The starting design is a nanobody modelled against the ribosomal silencing factor RsfS from Atribacterota, where it sits across a loop and the adjoining strands and helical residues.

Target sequence: MYLKSNAKKIAIFFAQALEEKKAKDIVILDIKRISIIADYFIISTAQSTTHLKTLSNTIIKKLKESNINRNLIYEGNANTGWVLLDCGDVVIHLFSEEKRNYYHLEYIWQEAKKITAW

Starting nanobody: QVQLVESGGGLVQAGGSLRLSCAASGFTFPPLSLYWYRQAPGKEREWVAAIDLRTGKLRYADSVKGRFTISRDNAKNTVYLQMNSLKPEDTAVYYCNVFHRDGGPDYYEYWGQGTQVTVSA

Predicted structure:
């Protein structure tokens, strides 16, 4: 599937991929009216280090296989409980349960609209 | 320590120009974005202009579009706001605001002290 131009559709596509891989507490935040740094954040929880690696690899694989015209910047480390996958206008934060509860990233972005249907 | 220092404010007649500077220092990691805000006495702070420091993407508030321009000098870690065709309603304290991640998932904002711009009729 070629997802050339629509950041919302790309964010939903990634959220669906995470859901297929049993990621927990998937949240899509629309931040384009709040910040210049991205259009959408995806935040999700992995249940183990191995699961976090699987989720990270799933996103990387989907980006390549679907010919999504976005560059990827990878930060963090699954072993530390946090990985960032930055696709420019779509930014994905993957956490262990412990780090998800510690950082509470949604509070910083609490004015953002959540996308509730995908 | 992270520091943001605005400069370039002053008194100018309507129709005139000023260039504001925001010099940034002390960041361990490059900042993500820089915003210019302004606040007139008794009014809420309002957004004026923004730059995504990773991509160079720019945005301007409608009230300043066509009159104000952001530029930057990466060698000096400085962002500029060129203000042309100034109006009395542009009178305010101008602040730069930097948005940043410091190697982890937390996002931080930093504010400068502000620089006064006064536009006389």
């Amino acid at each position: 599937m070629y997802l050339k131009s629509n950041a919302k559709k790309i964010a939903i596509f990634f959220a669906q991929a995470l859901e297929e891989k049993k990621a927990k507490d998937i949240v899509i935040l629309d931040i384009k009216r709040i910040s210049i740094i991205a259009d959408y954040f995806i935040i999700s929880t992995a249940q183990s280090t191995t699961h976090l690696k699987t989720l990270s690899n799933t996103i990387i694989k989907k980006l390549k296989e679907s010919n999504i015209n976005r560059n990827l910047i990878y930060e963090g480390n699954a072993n530390t409980g946090w990985v960032l996958l930055d696709c420019g206008d779509v930014v994905i934060h993957l956490f262990s349960e412990e780090k998800r509860n510690y950082y509470h990233l949604e509070y910083i972005w609490q004015e953002a609209k959540k996308i509730t249907a995908w | 320590q992270v520091q943001l220092v605005e400069s370039g404010g002053g008194l100018v007649q309507a129709g005139g120009s000023l260039r504001l500077s925001c010099a940034a220092s002390g960041f361990t990691f490059p900042p993500l974005s820089l915003y210019w805000y302004r606040q007139a006495p008794g009014k809420e702070r309002e957004w004026v202009a923004a730059i995504d420091l990773r991509t160079g993407k720019l945005r301007y508030a409608d009230s300043v579009k066509g009159r104000f321009t952001i530029s930057r000098d990466n060698a000096k870690n400085t962002v500029y706001l060129q203000m042309n065709s100034l109006k009395p309603e542009d009178t305010a304290v101008y602040y730069c605001n930097v948005f940043h991640r410091d190697g982890g998932p937390d996002y931080y904002e930093y504010w400068g002290q502000g620089t006064q711009v006064t536009v006389s009729a």

Residues are numbered sequentially along each chain, not by an antibody scheme. Every binding verdict here comes from computed assessments of predicted structures, and nothing has been measured.

The target loop presents Ile36 and Ile37. The binder surrounds Ile36 with Tyr35 from CDR1 and Ala50, Asp52, Lys57 and Arg59 from CDR2, while its Leu32 and Phe99 rest on Ile37. Binder Arg54 and Arg101 form salt bridges with target Asp86 and Glu75, respectively. In CDR3, Pro105, Asp106 and Tyr107 lie against a largely aromatic stretch of the target. Substitutions always refer to the binder, and each variant is compared with the parent sequence, the best design up to that point.

The first variant combines H100N and D106Y in CDR3, and is predicted to weaken binding greatly. His100 has no consistent contact with the target, while Asp106 lies against target Tyr103. A tyrosine could in principle cover more of that ring, but the complex cannot be placed with confidence, and the original contacts do not explain why.

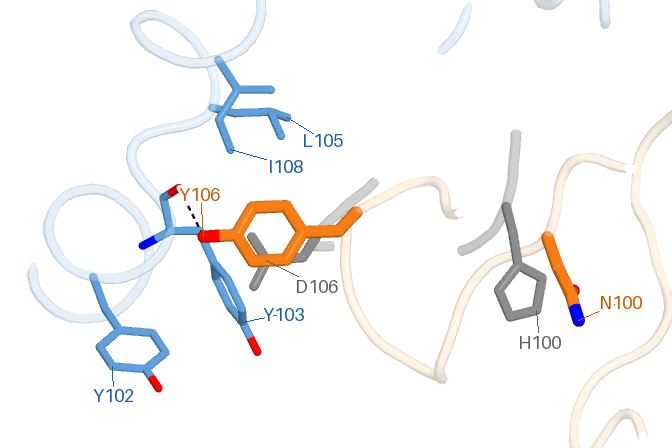
D106Y and H100N near target Tyr102, Tyr103, Leu105 and Ile108, with old side chains in gray, new ones in orange and target residues in blue. These views use one predicted model apiece and draw its polar contacts as dashes; the description keeps to bonds found in a majority of the models.

L32F, Y35W and L58I together give a much poorer predicted binder, with no dependable binding geometry. In the parent sequence, Leu32 touches target Ile37, Tyr35 both covers Ile36 and hydrogen bonds to its backbone, and Leu58 is peripheral. Tryptophan removes the tyrosine hydroxyl, and two larger side chains may crowd the target loop.

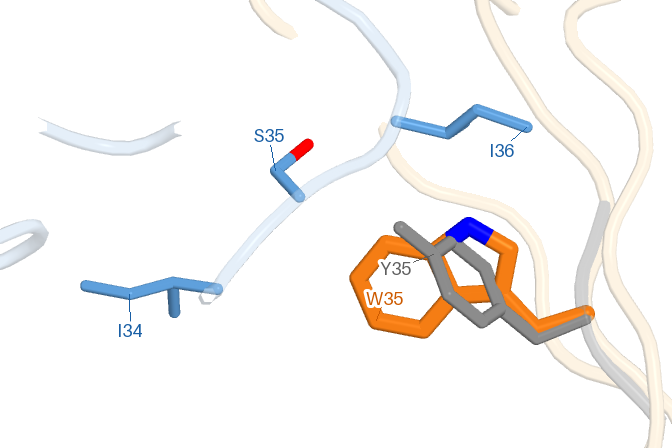
Y35W, overlaid on the parent's pose, beside target Ile34, Ser35 and Ile36.

Pairing D52Y with G103N is predicted to be severely damaging. Binder Asp52 sits against target Ile36, and binder Gly103 only grazes target Trp82. No reliable pose emerges. A ring may be too large for position 52, or CDR3 may need the backbone freedom of glycine.

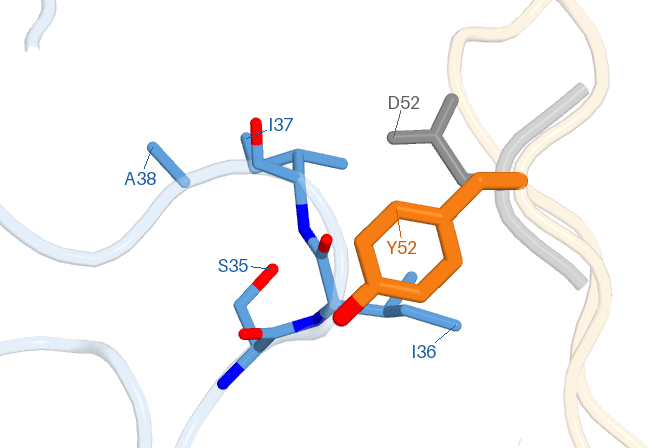
D52Y, superimposed on the parent's pose, with target Ser35, Ile36, Ile37 and Ala38.

With R59V, R101K and Y107D, predicted binding falls sharply. The placement becomes uncertain after three contact residues change at once. Arg59 hydrogen bonds to the backbone of target Lys32, Arg101 pairs with target Glu75, and Tyr107 touches target Ile37, Phe41, His93, Leu105 and Trp109, also hydrogen bonding to His93. Aspartate seems ill suited to that mostly hydrophobic pocket, though its share of the loss is unknown.

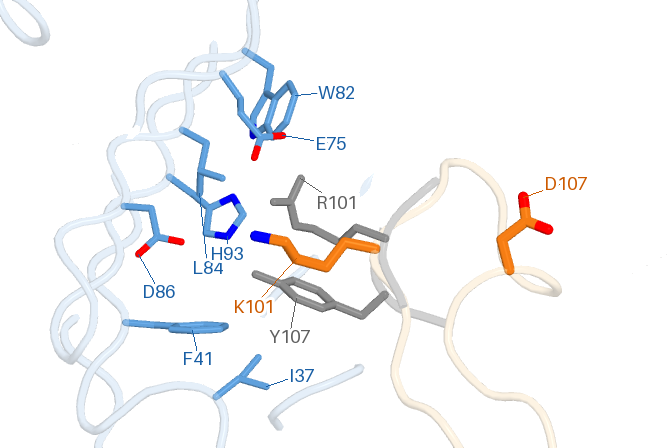
Y107D and R101K, overlaid on the parent's pose, among target Ile37, Phe41, Glu75, Trp82, Asp86 and His93.

R54W with R101K is predicted to weaken binding drastically, leaving no trustworthy pose. Binder Arg54 supplies both the salt bridge to target Asp86 and a hydrogen bond to the backbone of Ile37. Tryptophan gives up that charge, and lysine at 101, although still positive, has less reach and fewer hydrogen bond donors than arginine.

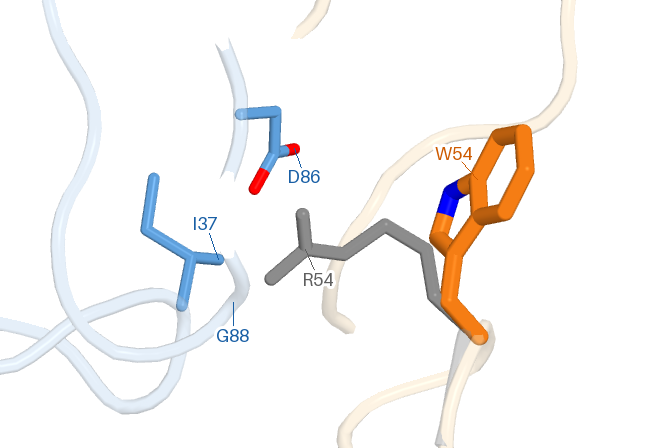
R54W, set on the parent's pose, near target Ile37, Asp86 and Gly88.

The variant carrying Y35L and R54I is also a far poorer predicted binder. Two side chains that hydrogen bond to the target loop become purely aliphatic, and the charge facing target Asp86 disappears. The complex has no well-defined pose, which suggests that hydrophobic bulk cannot stand in for these polar contacts.

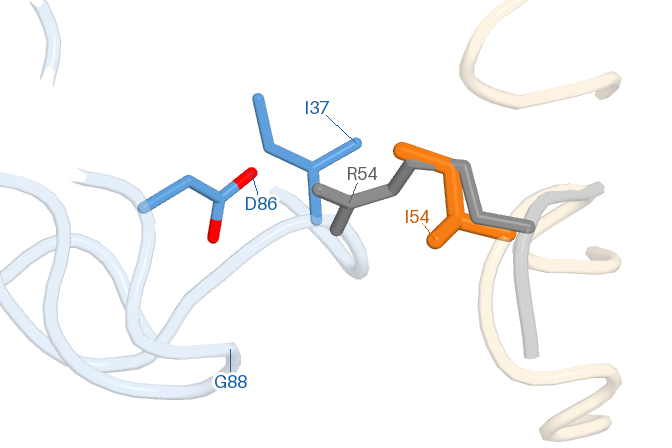
R54I, overlaid on the parent's pose, near target Ile37, Asp86 and Gly88.

S33A and D52N are predicted to strengthen binding. Binder Ala33 only brushes target Ile36 and Ile37, as the serine did. Asn52 keeps the packing against Ile36 and adds hydrogen bonds to the backbone of both isoleucines. Its amide can donate to a backbone carbonyl, which a charged aspartate cannot, so it is the likelier contributor, although the two substitutions are not separated.

Nearby, binder Tyr35 gains a hydrogen bond to target Ser35, Arg54 reaches target Ile73, and Arg101 meets target Leu84. Binder Leu32 loses its contact with target Ile37, and Arg54 its hydrogen bond there. Both substitutions enter the parent sequence.

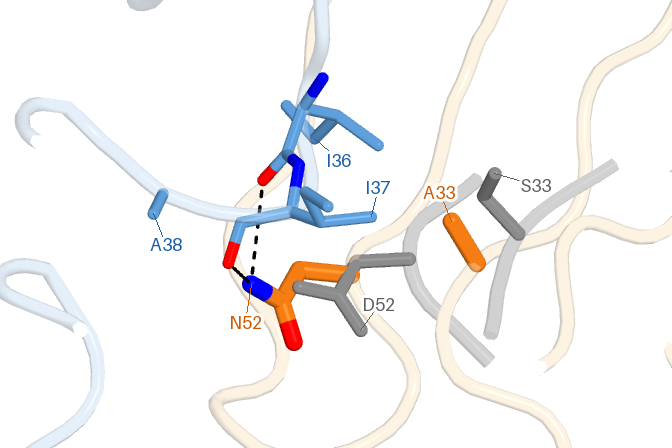
D52N and S33A beside target Ile36, Ile37 and Ala38.

Introducing Y35E, R59S and G103E makes a poorer predicted binder. Glu35 and Ser59 scarcely reach target Ile36, and the hydrogen bonds their predecessors made to target Ser35 and the Ile36 and Lys32 backbones are gone. Binder Glu103 merely skims target Trp82, as glycine did, and Arg101 leaves target Leu84. A looser hold on the loop plausibly accounts for the decline.

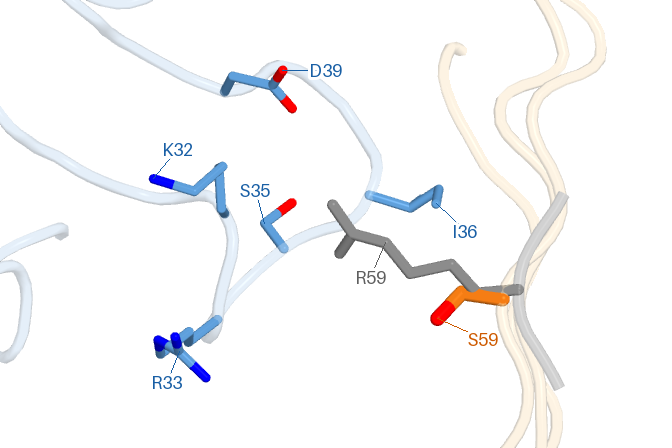
R59S near target Lys32, Arg33, Ser35, Ile36 and Asp39.

Y35F, G104L and Y107T are predicted to be highly damaging in combination, and the nanobody has no confident placement. Phe35 lacks the hydroxyl available to bond with the target loop. Leu104 adds bulk where glycine just grazed target Trp82, and Thr107 is probably too short to span the pocket between target Ile37 and Trp109.

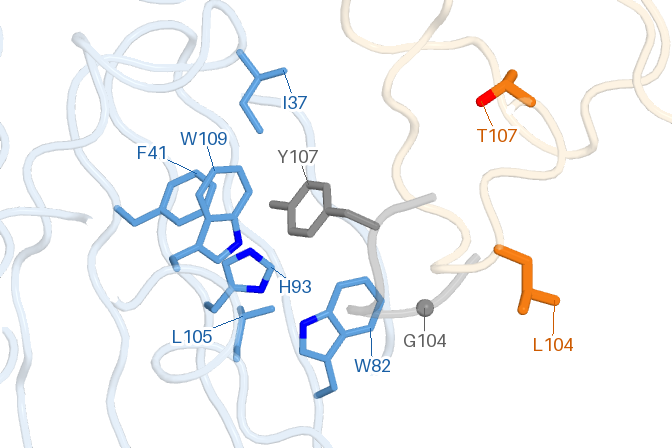
Y107T and G104L, superimposed on the parent's pose, with target Ile37, Phe41, Trp82, His93, Leu105 and Trp109.

Predicted binding is much weaker with R59I and Y107E. Isoleucine cannot make the side-chain hydrogen bond from position 59 to target Lys32. Glutamate at 107 is longer than aspartate but would still bring a charge toward target Phe41 and Trp109. These remain inferences, because the variant yields no credible pose.

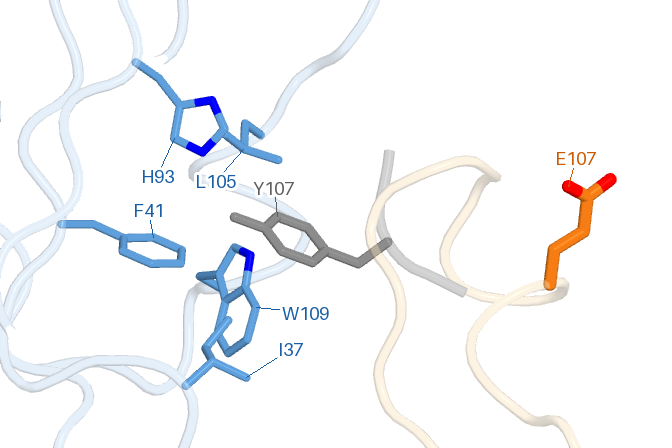
Y107E, overlaid on the parent's pose, among target Ile37, Phe41, His93, Leu105 and Trp109.

R101Y plus Y107I gives a far poorer predicted binder, again without a reliable complex. Tyrosine at 101 cannot reproduce the salt bridge to target Glu75. Isoleucine keeps position 107 hydrophobic but lacks the flat ring and the hydroxyl of the tyrosine that bonded to target His93. Either loss could be responsible.

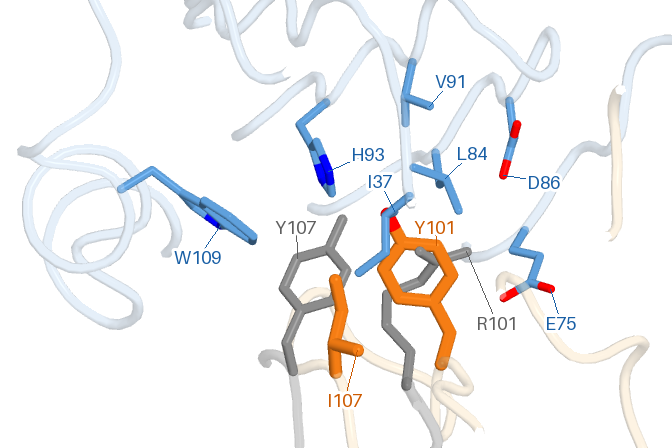
Y107I and R101Y with target Ile37, Glu75, Leu84, Asp86, His93 and Trp109.

The CDR3 pair F99I and E109Y is predicted to be advantageous. Binder Ile99 keeps the contact with target Ile37 but gives up the one phenylalanine made with target Trp109. Binder Tyr109 lightly touches that tryptophan, where glutamate had no steady contact. Binder Arg101 now pairs with target Asp86 as well as Glu75.

There are losses too: binder Tyr35 drops its bond to target Ser35, and Tyr107 no longer packs against target His93 or Leu105. The extra salt bridge and the removal of a negative charge may help, but the contacts do not fully explain the gain. Both substitutions are carried forward.

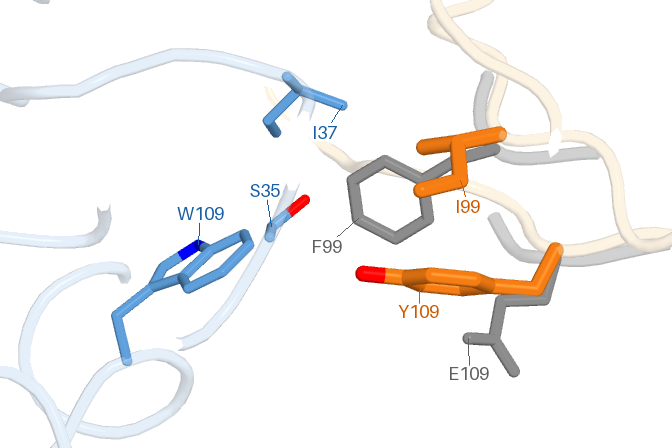
F99I and E109Y near target Ser35, Ile37 and Trp109.

R59P, R101Y and Y107N are predicted to weaken binding severely, and the pose is unresolved. Pro59 cannot donate a hydrogen bond to target Lys32 and may distort the binder's backbone. Tyr101 forfeits the charge that now serves two target carboxylates, while Asn107 offers little surface to target Ile37, Phe41 and Trp109.

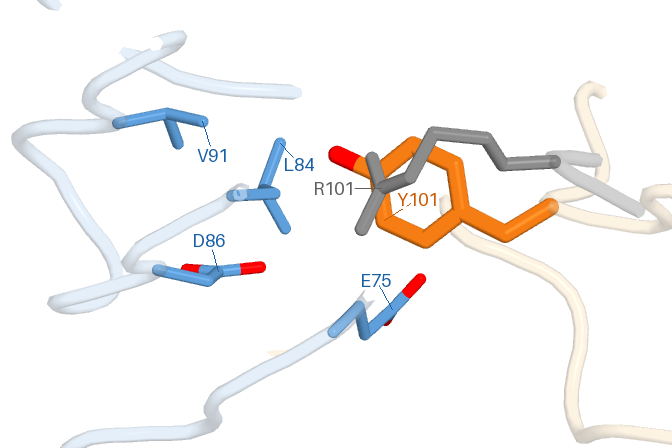
R101Y, set on the parent's pose, near target Glu75, Leu84, Asp86 and Val91.

Combining N52A, R59L and R101P produces a much poorer predicted binder. The new side chains can make neither the hydrogen bonds to the target's Lys32, Ile36 and Ile37 backbone nor the salt bridges to Glu75 and Asp86. Proline may also reshape CDR3. With so much removed, the lack of a convincing pose cannot be traced to one position.

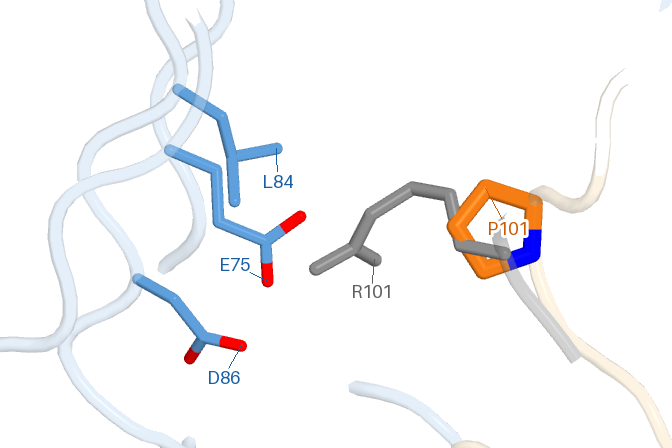
R101P, overlaid on the parent's pose, near target Glu75, Leu84 and Asp86.

F29E, H100N and D106Y together are predicted to strengthen binding. Neither binder position 29 nor 100 contacts the target consistently, before or after. Where Asp106 touched only target Tyr103, Tyr106 hydrogen bonds to that residue's backbone and spreads across Tyr103, Leu105 and Ile108. Binder Pro105 gains target Leu105 and Arg101 packs against target Glu75, although Tyr107 loses its hydrogen bond to His93.

A ring appears to suit this hydrophobic helical surface. Yet H100N and D106Y were predicted to be very damaging in the starting design, so their effect seems to depend on F29E, the substitutions adopted since, or both. All three join the parent sequence.

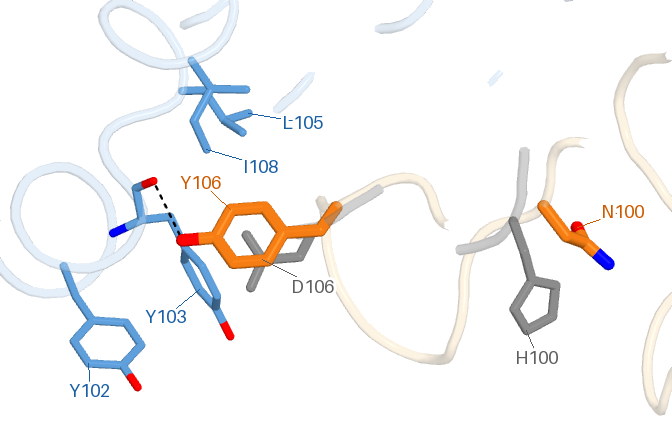
D106Y and H100N alongside target Tyr102, Tyr103, Leu105 and Ile108.

The set E29F, I99L and Y106E is predicted to be strongly damaging. Binder Phe29 stays off the interface and Leu99 still touches target Ile37, but Glu106 retains only the packing on target Tyr103. Binder Tyr35 loses its bond to the Ile36 backbone, and Arg101 loses the Asp86 salt bridge and its packing on Glu75. Binder Asn52 regains packing on target Ile36 and Tyr107 its bond to His93, apparently too little to compensate.

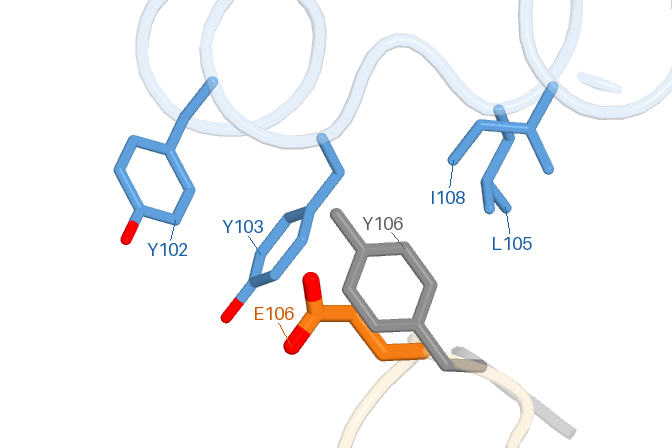
Y106E beside target Tyr102, Tyr103, Leu105 and Ile108.

N100T with Y106D is a poorer predicted binder. Position 100 still makes no steady contact. Binder Asp106 touches target Tyr103 but loses the backbone hydrogen bond and the reach to Leu105 and Ile108, which supports a role for the tyrosine ring. Binder Arg101 also stops packing on target Glu75, and binder Glu29 comes close to that like-charged residue.

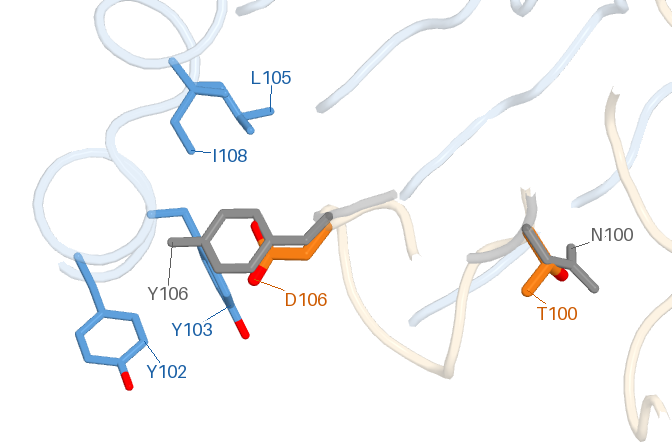
Y106D and N100T near target Tyr102, Tyr103, Leu105 and Ile108.

The best design overall carries F29E, S33A, D52N, F99I, H100N, D106Y and E109Y. It is a far better predicted binder than the starting design, with a confidently modelled interface.

Final nanobody: QVQLVESGGGLVQAGGSLRLSCAASGFTEPPLALYWYRQAPGKEREWVAAINLRTGKLRYADSVKGRFTISRDNAKNTVYLQMNSLKPEDTAVYYCNVINRDGGPYYYYYWGQGTQVTVSA

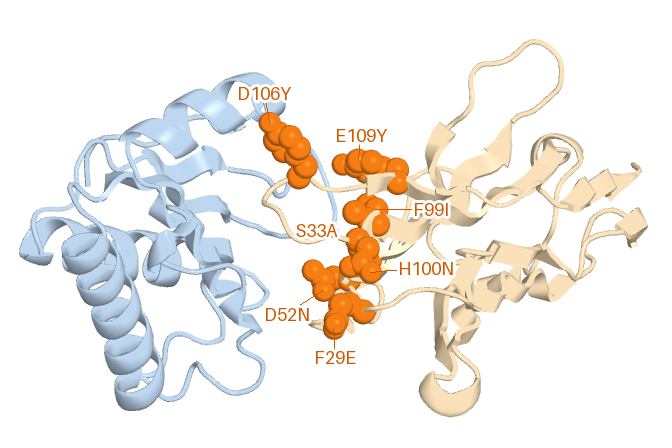
The final complex, with the target in pale blue, the binder in pale orange and side chains that differ from the start as orange spheres.

The predictions favor a binder that engages three areas of RsfS. At the Ile36 and Ile37 loop, they favor hydrophobic cover combined with hydrogen bonds to the target backbone. Binder Tyr35, Asn52 and Arg59 supply those bonds, while small Ala50 and aliphatic Ile99 add packing. Binder Lys57 lies on Ile36 and pairs with target Asp39.

At target Glu75 and Asp86, they favor long, positive side chains. Binder Arg101 bridges both acids and rests on target Leu84, while Arg54 pairs with Asp86, lies against Ile73 and bonds to the Asn71 and Asp86 backbones. On the hydrophobic face, they favor rings: binder Pro105 against target Trp82, Phe95, Tyr103 and Leu105, Tyr106 across the helical Tyr103, Leu105 and Ile108, and Tyr107 among Ile37, Phe41 and Trp109.

The predictions disfavor replacing Tyr35, Tyr107 or the three interface arginines, putting a bulky ring at 52, or exchanging Tyr106 for an acid in the final design. Every variant changes several residues, so these preferences rest on recurring patterns, and a substitution's predicted effect can depend on the sequence around it.